# Mutating a minibinder against a ParE-like toxin

Our target is a bacterial ParE-like toxin domain-containing protein.

Target sequence: MIEIEVGYTAEFIRLYHKLTLDLQEEAKQAIALFRNKINHRQLRVHKLHGRYAGKLAFYINYRYRIIFKYLDKHNKTVALLQVGDHDIYKK

Starting minibinder sequence: MTFQRGKFIVELNPFKDKDGEDMVKSKIYRIDDRGRGKIVIHFVAKLKDFEEDLEEQLSLLAQ

Folding the sequences together gives this model.
Amino acid sequence: MIEIEVGYTAEFIRLYHKLTLDLQEEAKQAIALFRNKINHRQLRVHKLHGRYAGKLAFYINYRYRIIFKYLDKHNKTVALLQVGDHDIYKK
Amino acid sequence: MTFQRGKFIVELNPFKDKDGEDMVKSKIYRIDDRGRGKIVIHFVAKLKDFEEDLEEQLSLLAQ
Repeated sequence: MIEIEVGYTAEFIRLYHKLTLDLQEEAKQAIALFRNKINHRQLRVHKLHGRYAGKLAFYINYRYRIIFKYLDKHNKTVALLQVGDHDIYKK
Repeated sequence: MTFQRGKFIVELNPFKDKDGEDMVKSKIYRIDDRGRGKIVIHFVAKLKDFEEDLEEQLSLLAQ
């Protein structure tokens, strides 16, 4: 079994700590699922477009998502970039 | 390569990402009262931002 290696950026960490404790727990659970590609459809992993071209997102719940990018050509390593509701796209 | 900052041990590994950007992966360990190291975070940053971002993370972890 090969799990995806996850690295955390400074911005992701700052945004994560602004979340409520319940949302932090939901994010942890979603990230744990994300490490196994079998769960990517459930998390609705999808490409982003426009100014976010080259980045992807998955949902932690019905409102909140994590923005990430793959760091290698074989999709084995990612950087988590941001977490938030749809308002993260307005910036 | 590794170094120590207070109660933290910092392991860093430079690499290039798939787009050719110079990056650093870092594992930060906290040494407990019994001398055991436990990974606190798998940190990643652009090489040009690494020192500033690392200092921010260590400051937050020391609180």

All the structures and binding outcomes here come from computation, not from measurement.

## E55K

We begin on the binder's helix, where E55 has no lasting contact with the target, and reverse its charge with E55K. Predicted affinity is essentially unchanged. The lysine doesn't engage the target either, which is probably why the charge matters so little. The starting design remains our parent sequence, the one we keep mutating until something improves on it.

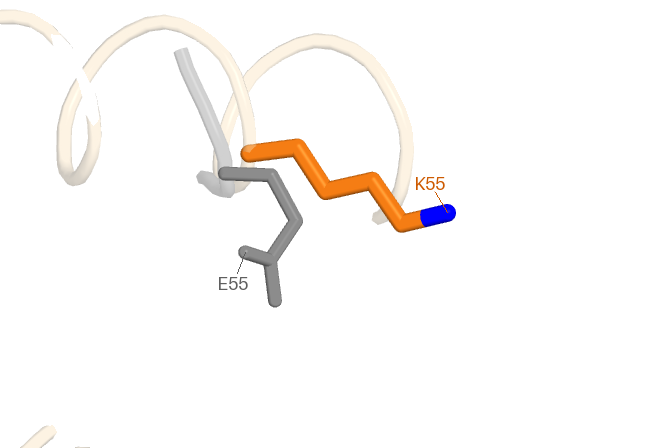
E55K has no target residue near enough to draw; close-ups show the old side chain in gray, the new one in orange and target residues in blue. In every panel, a dashed line is a polar contact in that particular model; the description keeps to bonds found in a majority of the models.

## D53H and Q57R

On the same helix, D53 rests against the target's A10, and Q57 against its I13. Together, D53H and Q57R are predicted to destabilize the complex severely. This mutant can't be placed reliably on the target, so we have no new contacts to read. Perhaps the larger side chains fit poorly against that small nonpolar patch.

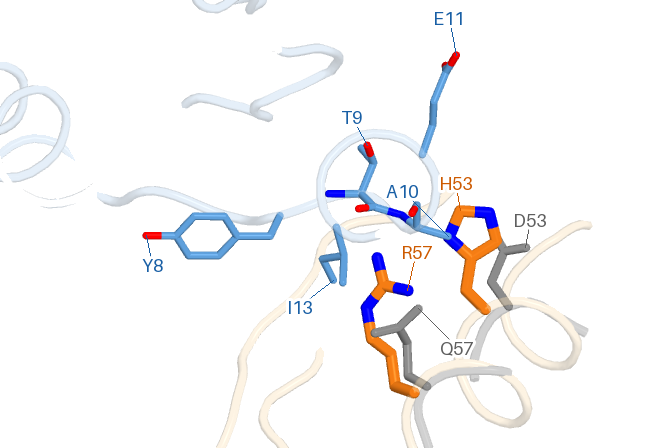
Q57R and D53H, overlaid on the parent's pose, with target residues Y8, T9, A10, E11 and I13.

## M23F and H42Y

Now let's move to the binder's sheet for M23F and H42Y. M23, on the third strand, grazes the target's L71, while H42, on the fourth, shares a backbone hydrogen bond with target Y8.

Predicted affinity is lower. Y42 keeps the bond and lies across target E5, V6 and G7, but F23 makes no lasting contact. The binder's D19 gains a salt bridge to target K69, while its V44 loses packing against target Y8 and A79. That loosening may outweigh the gains.

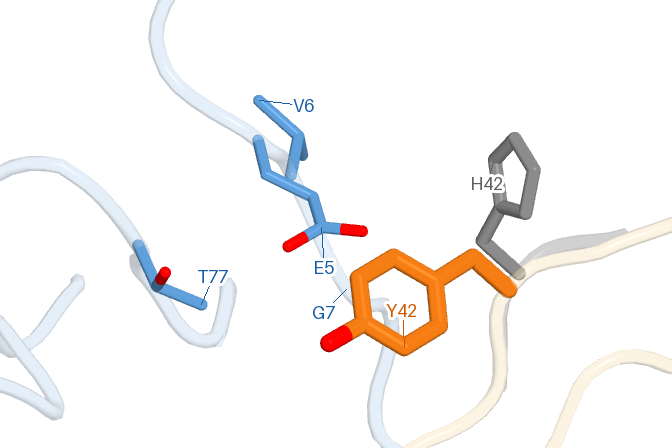
H42Y beside target residues E5, V6, G7 and T77.

## I41K and D53Q

This mutant pairs I41K, on the fourth strand, with D53Q. In the parent sequence, I41 nestles against the target's Y8 and I13, and D53 touches its A10. The result is a much lower predicted affinity, with no trustworthy bound arrangement. Burying a lysine's charge against hydrophobic neighbors is a plausible cost, though we can't separate it from D53Q.

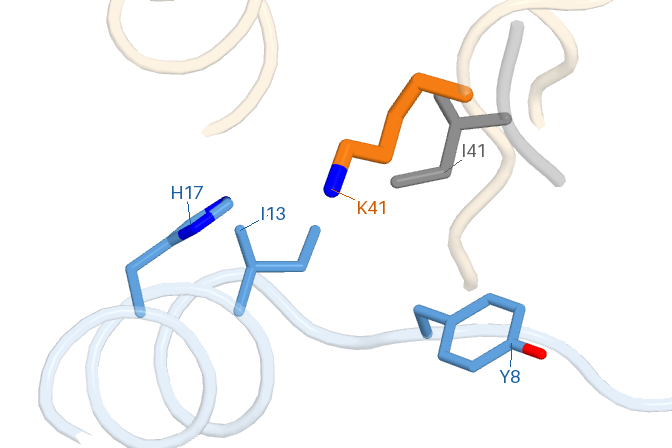
I41K, superimposed on the parent's pose, with target residues Y8, I13 and H17.

## D17V, H42T and V44W

Here we combine D17V, H42T and V44W. D17, on the second strand, forms a salt bridge with target K69 and touches target L71. H42 and V44 both make backbone hydrogen bonds with target Y8, and V44 fits against the target's G7, Y8 and A79.

The combination is predicted to destabilize the complex greatly, and the binder's position becomes uncertain. Tryptophan may be too large for the valine's space, and V17 can't form a salt bridge.

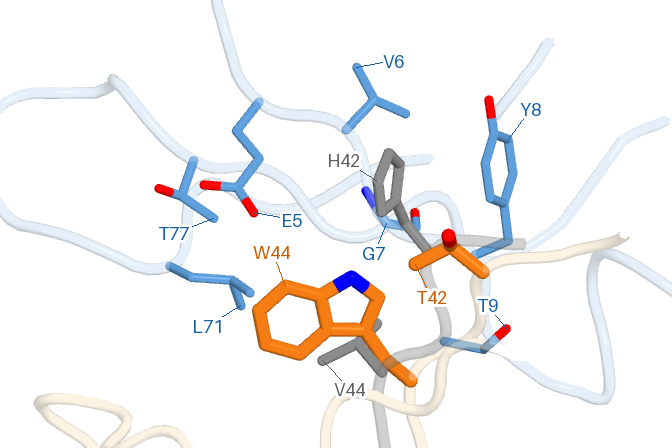
V44W and H42T with target residues E5 through T9, L71 and T77.

## D17Y

What happens if we change only D17, the neighbor of the target's K69 and L71? With D17Y, predicted affinity is far lower. The tyrosine still touches both, but the salt bridge is gone. Next door, the binder's K18 loses its contacts with target Y70 and L71, including a backbone hydrogen bond. So the small, acidic aspartate seems to help seat the adjoining loop.

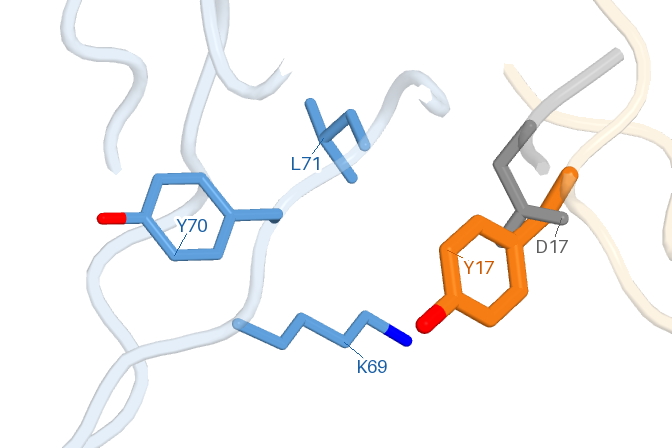
D17Y next to target residues K69, Y70 and L71.

## K18R, H42F and D53G

The next mutant carries K18R, H42F and D53G. K18 lies along target Y70, L71 and D72, bonding to the L71 backbone. H42 bonds to the backbone of target Y8, and D53 meets target A10.

These mutations are predicted to destabilize the complex. R18 preserves the lysine's contacts, and F42 keeps its bond while adding target E5, V6, G7 and T77. The binder's K27 also pairs with target E5. However, G53 lets go of A10, and binder D17 slips off L71. Glycine may also weaken the helix, but we can't assign the loss to one mutation.

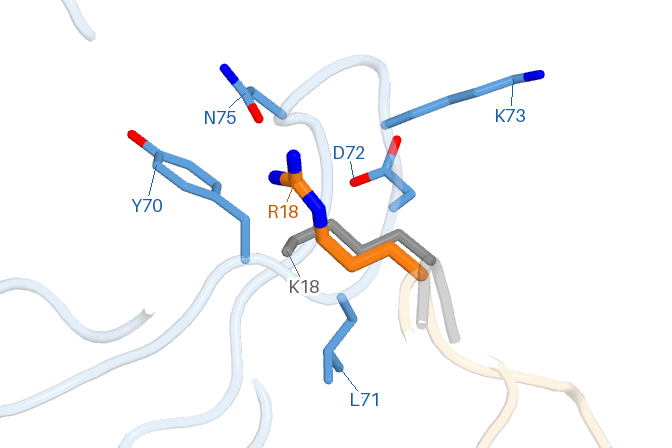
K18R with target residues Y70, L71, D72, K73 and N75.

## E56Y

Back on the helix, E56 forms a salt bridge with the target's R14. Make it aromatic with E56Y, and predicted affinity falls. The tyrosine still leans on R14, but that contact apparently doesn't compensate for losing a pair of opposite charges.

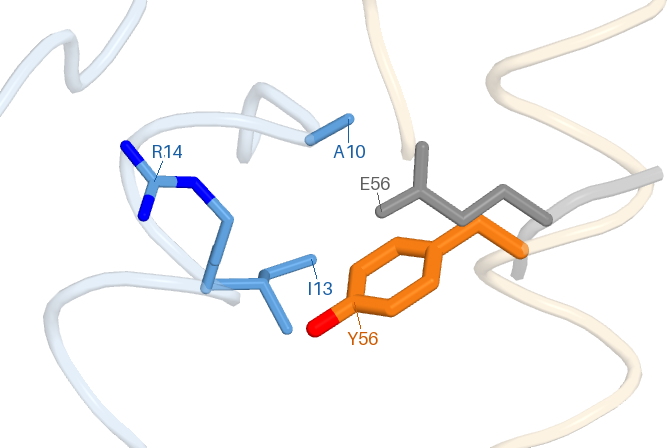
E56Y facing target residues A10, I13 and R14.

## L12A and F43A

Now we shorten side chains with L12A and F43A. L12, on the second strand, has no regular contact with the target. F43, on the fourth, sits against its T9 and A10.

This pair is predicted to stabilize the complex, and the mutant becomes our parent sequence. A12 stays out of the interface, A43 only brushes target Y8, and binder V44 loses its packing there. But notice the binder's helix: Q57 now hydrogen-bonds to the Y8 backbone and touches target A10, while L60 reaches target I13. Removing bulk may let the helix settle closer, although neither mutation is tested alone.

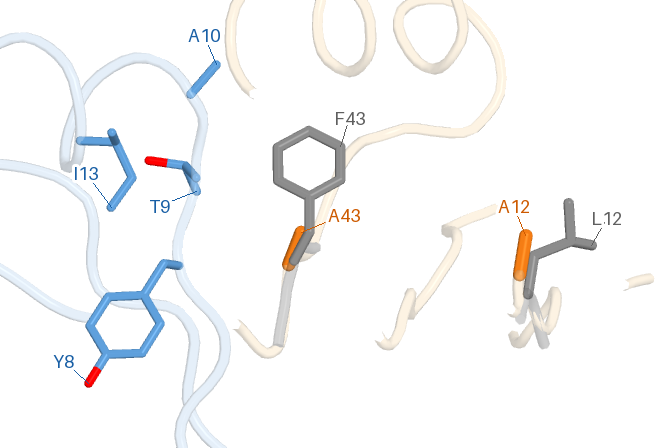
F43A and L12A with target residues Y8, T9, A10 and I13.

## K18R, V44Y and L60I

To this parent sequence we add K18R, V44Y and L60I. K18 contacts target Y70 through D72, and V44 sits over target G7 and A79 while bonding to the Y8 backbone. L60 meets the target's helix at I13, R14 and H17.

Predicted affinity drops sharply. Yet those contacts survive, R18 adds a hydrogen bond to target N75, and Y44 bonds to target E5 and touches L71. The contacts don't explain the loss, though a large ring at position 44 could strain the fit.

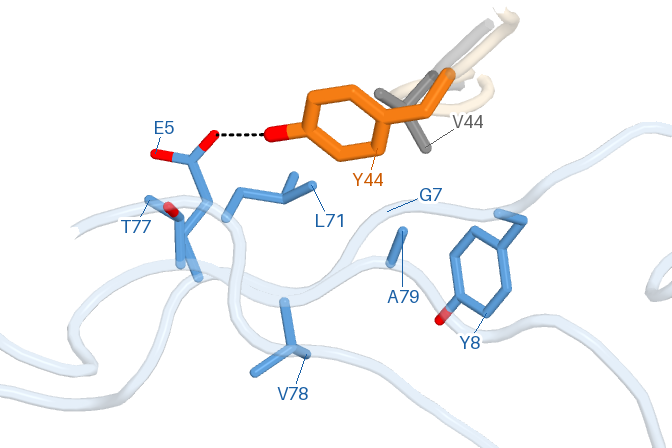
V44Y among target residues including E5, G7, Y8, L71 and A79.

## D17A, H42F and E56D

Consider D17A, H42F and E56D. In the current parent sequence, D17 touches target L71, H42 bonds to the backbone of target Y8, and E56 pairs with target R14.

The mutant has lower predicted affinity. D56 retains the salt bridge, and F42 keeps its bond while covering target E5 through G7. The binder's M23 and V44 gain contacts with target L71 and T9, respectively, but A17 hardly reaches L71. Losing the aspartate at 17 is one possible cause.

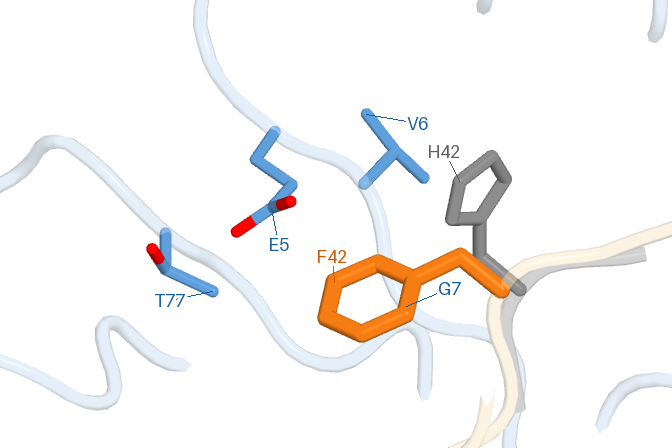
H42F alongside target residues E5, V6, G7 and T77.

## E56R

E56R reverses the charge of the glutamate paired with target R14. This mutation is predicted to destabilize the complex. The arginine touches target A10 instead, and the salt bridge disappears. Taken with E56Y, that suggests the negative charge is what matters here.

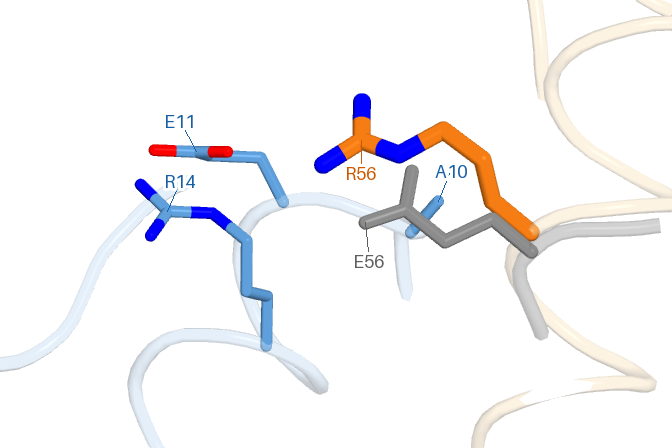
E56R near target residues A10, E11 and R14.

## D17V and H42I

D17V and H42I put branched, nonpolar side chains where D17 touches target L71 and H42 bonds to target Y8. Predicted affinity is much lower. I42 keeps the backbone bond and meets target E5 and G7, and binder V44 reaches L71, but V17 disengages. Binder K18 loses its hold on target Y70 and L71 and ends up near the like-charged target K73. As with D17Y, replacing the aspartate appears to unseat the loop, though H42I may contribute.

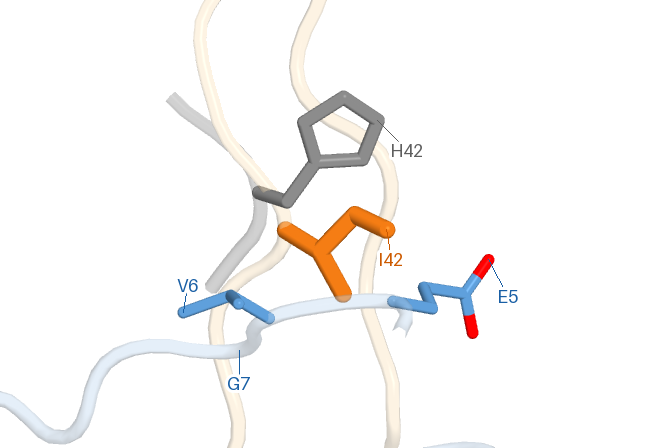
H42I with target residues E5, V6 and G7.

## K18N and D53E

Next come K18N, in the loop lying along target Y70 through D72, and D53E, beside target A10. They are predicted to destabilize the complex strongly.

N18 keeps the backbone bond to target L71 and adds hydrogen bonds to the backbone of target Y70, D72 and K73, while E53 bonds to that of A10. Binder D19 and E56 gain contacts too. Nothing here clearly explains so large a loss, although N18 gives up the lysine's packing against Y70 and L71.

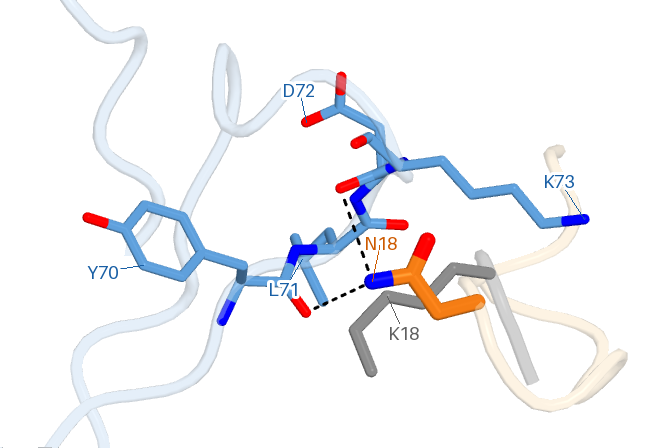
K18N beside target residues Y70 through K73.

## M23A and L60K

M23 only skims the target's L71, whereas L60 lies against its I13, R14 and H17. With M23A and L60K, predicted affinity is far lower, and no dependable binding geometry emerges. A lysine at 60 would bring positive charge close to R14 and replace a hydrophobic contact. M23A might also weaken the binder's own fold.

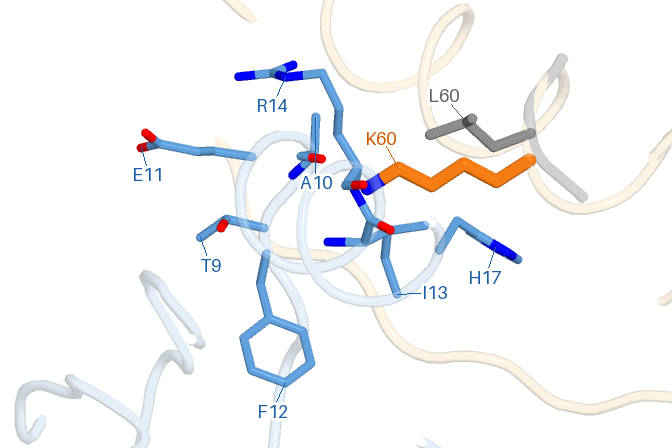
L60K, placed on the parent's pose, with target residues T9 through R14 and H17.

## K25W

On the binder's third strand, K25 makes a salt bridge with target E5. The mutation K25W is predicted to stabilize the complex, so we carry it into the parent sequence. The tryptophan spreads over the target's E5, V6, G7 and L71. Because glycine has no side chain, G7 probably leaves room for a broad ring, and burying that surface seems worth more than the salt bridge.

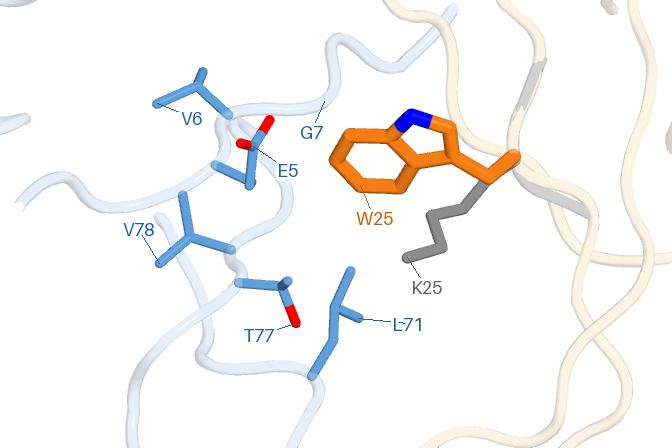
K25W with target residues E5, V6, G7, L71, T77 and V78.

## D19V

D19V changes a binder loop residue that has no persistent target contact. Predicted affinity stays about level, and we keep the parent sequence. The valine finds no partner either. Binder K18 loses its contact with target Y70, which suggests that this particular contact is dispensable.

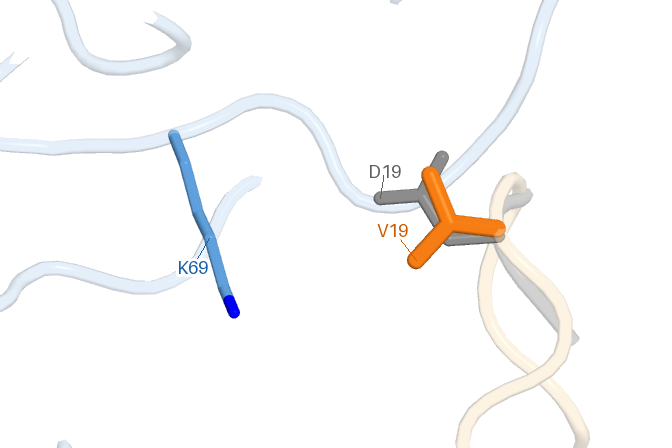
D19V with target residue K69.

## K18R, D32E and Q57M

This mutant combines K18R, D32E and Q57M. K18 lies along target Y70 through D72, and D32 sits in a loop outside the interface. Q57 bonds to the backbone of target Y8 and touches the target's A10 and I13.

Predicted affinity is higher, and we keep all three mutations. R18 leaves Y70 but holds the L71 backbone bond and adds a hydrogen bond to target N75. E32 remains uninvolved. M57 gives up the glutamine's hydrogen bond and rests against target T9 and I13. Nearby, binder V44 regains its packing with target Y8, and E56 replaces D53 against target A10. Methionine may suit this partly nonpolar surface, but the credit can't be divided, and K18R also appears in mutants with lower predicted affinity.

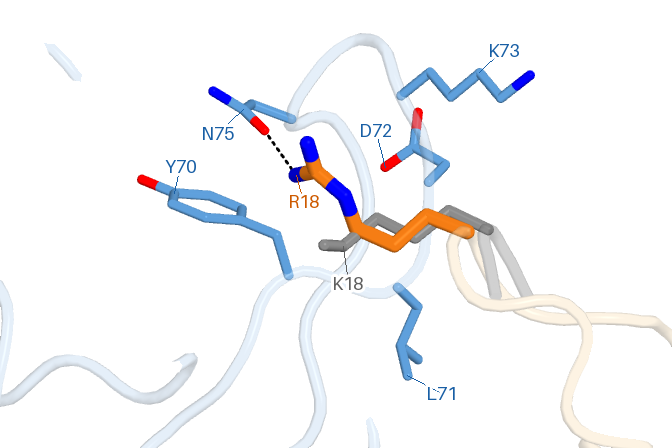
K18R alongside target residues Y70 through K73 and N75.

## L12A, K18R, K25W, D32E, F43A and Q57M together

That last mutant is our best overall. Its predicted affinity is far higher than the starting design's, and its interface is modelled with confidence.

Final sequence: MTFQRGKFIVEANPFKDRDGEDMVWSKIYRIEDRGRGKIVIHAVAKLKDFEEDLEEMLSLLAQ

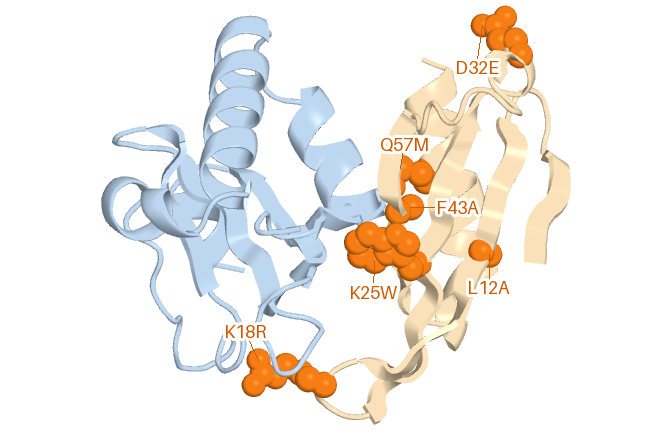
The whole final complex, with the target in pale blue, the binder in pale orange and side chains that differ from the start as orange spheres.

So what does this target want from a binder? The predictions favor a strand that pairs with the backbone of target Y8 through binder positions 42 and 44, with histidine at 42, a compact valine at 44 and a hydrophobic I41. Beside that strand, they favor tryptophan at 25, covering target E5 through G7, L71 and T77.

Around the target's L71, they favor keeping the binder's F15 and acidic D17, with a long lysine or arginine at 18 and its backbone bond intact. On the binder's helix, they favor glutamate at 56 opposite target R14, and nonpolar M57 and L60 around target I13. Alanines at 12 and 43, tested only together, may make room for that helix.

The predictions argue against replacing D17 or removing the negative charge at 56. More tentatively, because these mutations come in combinations, they disfavor large rings at 44, substitutions at 42 or 53, and positive charges at 41, 57 or 60.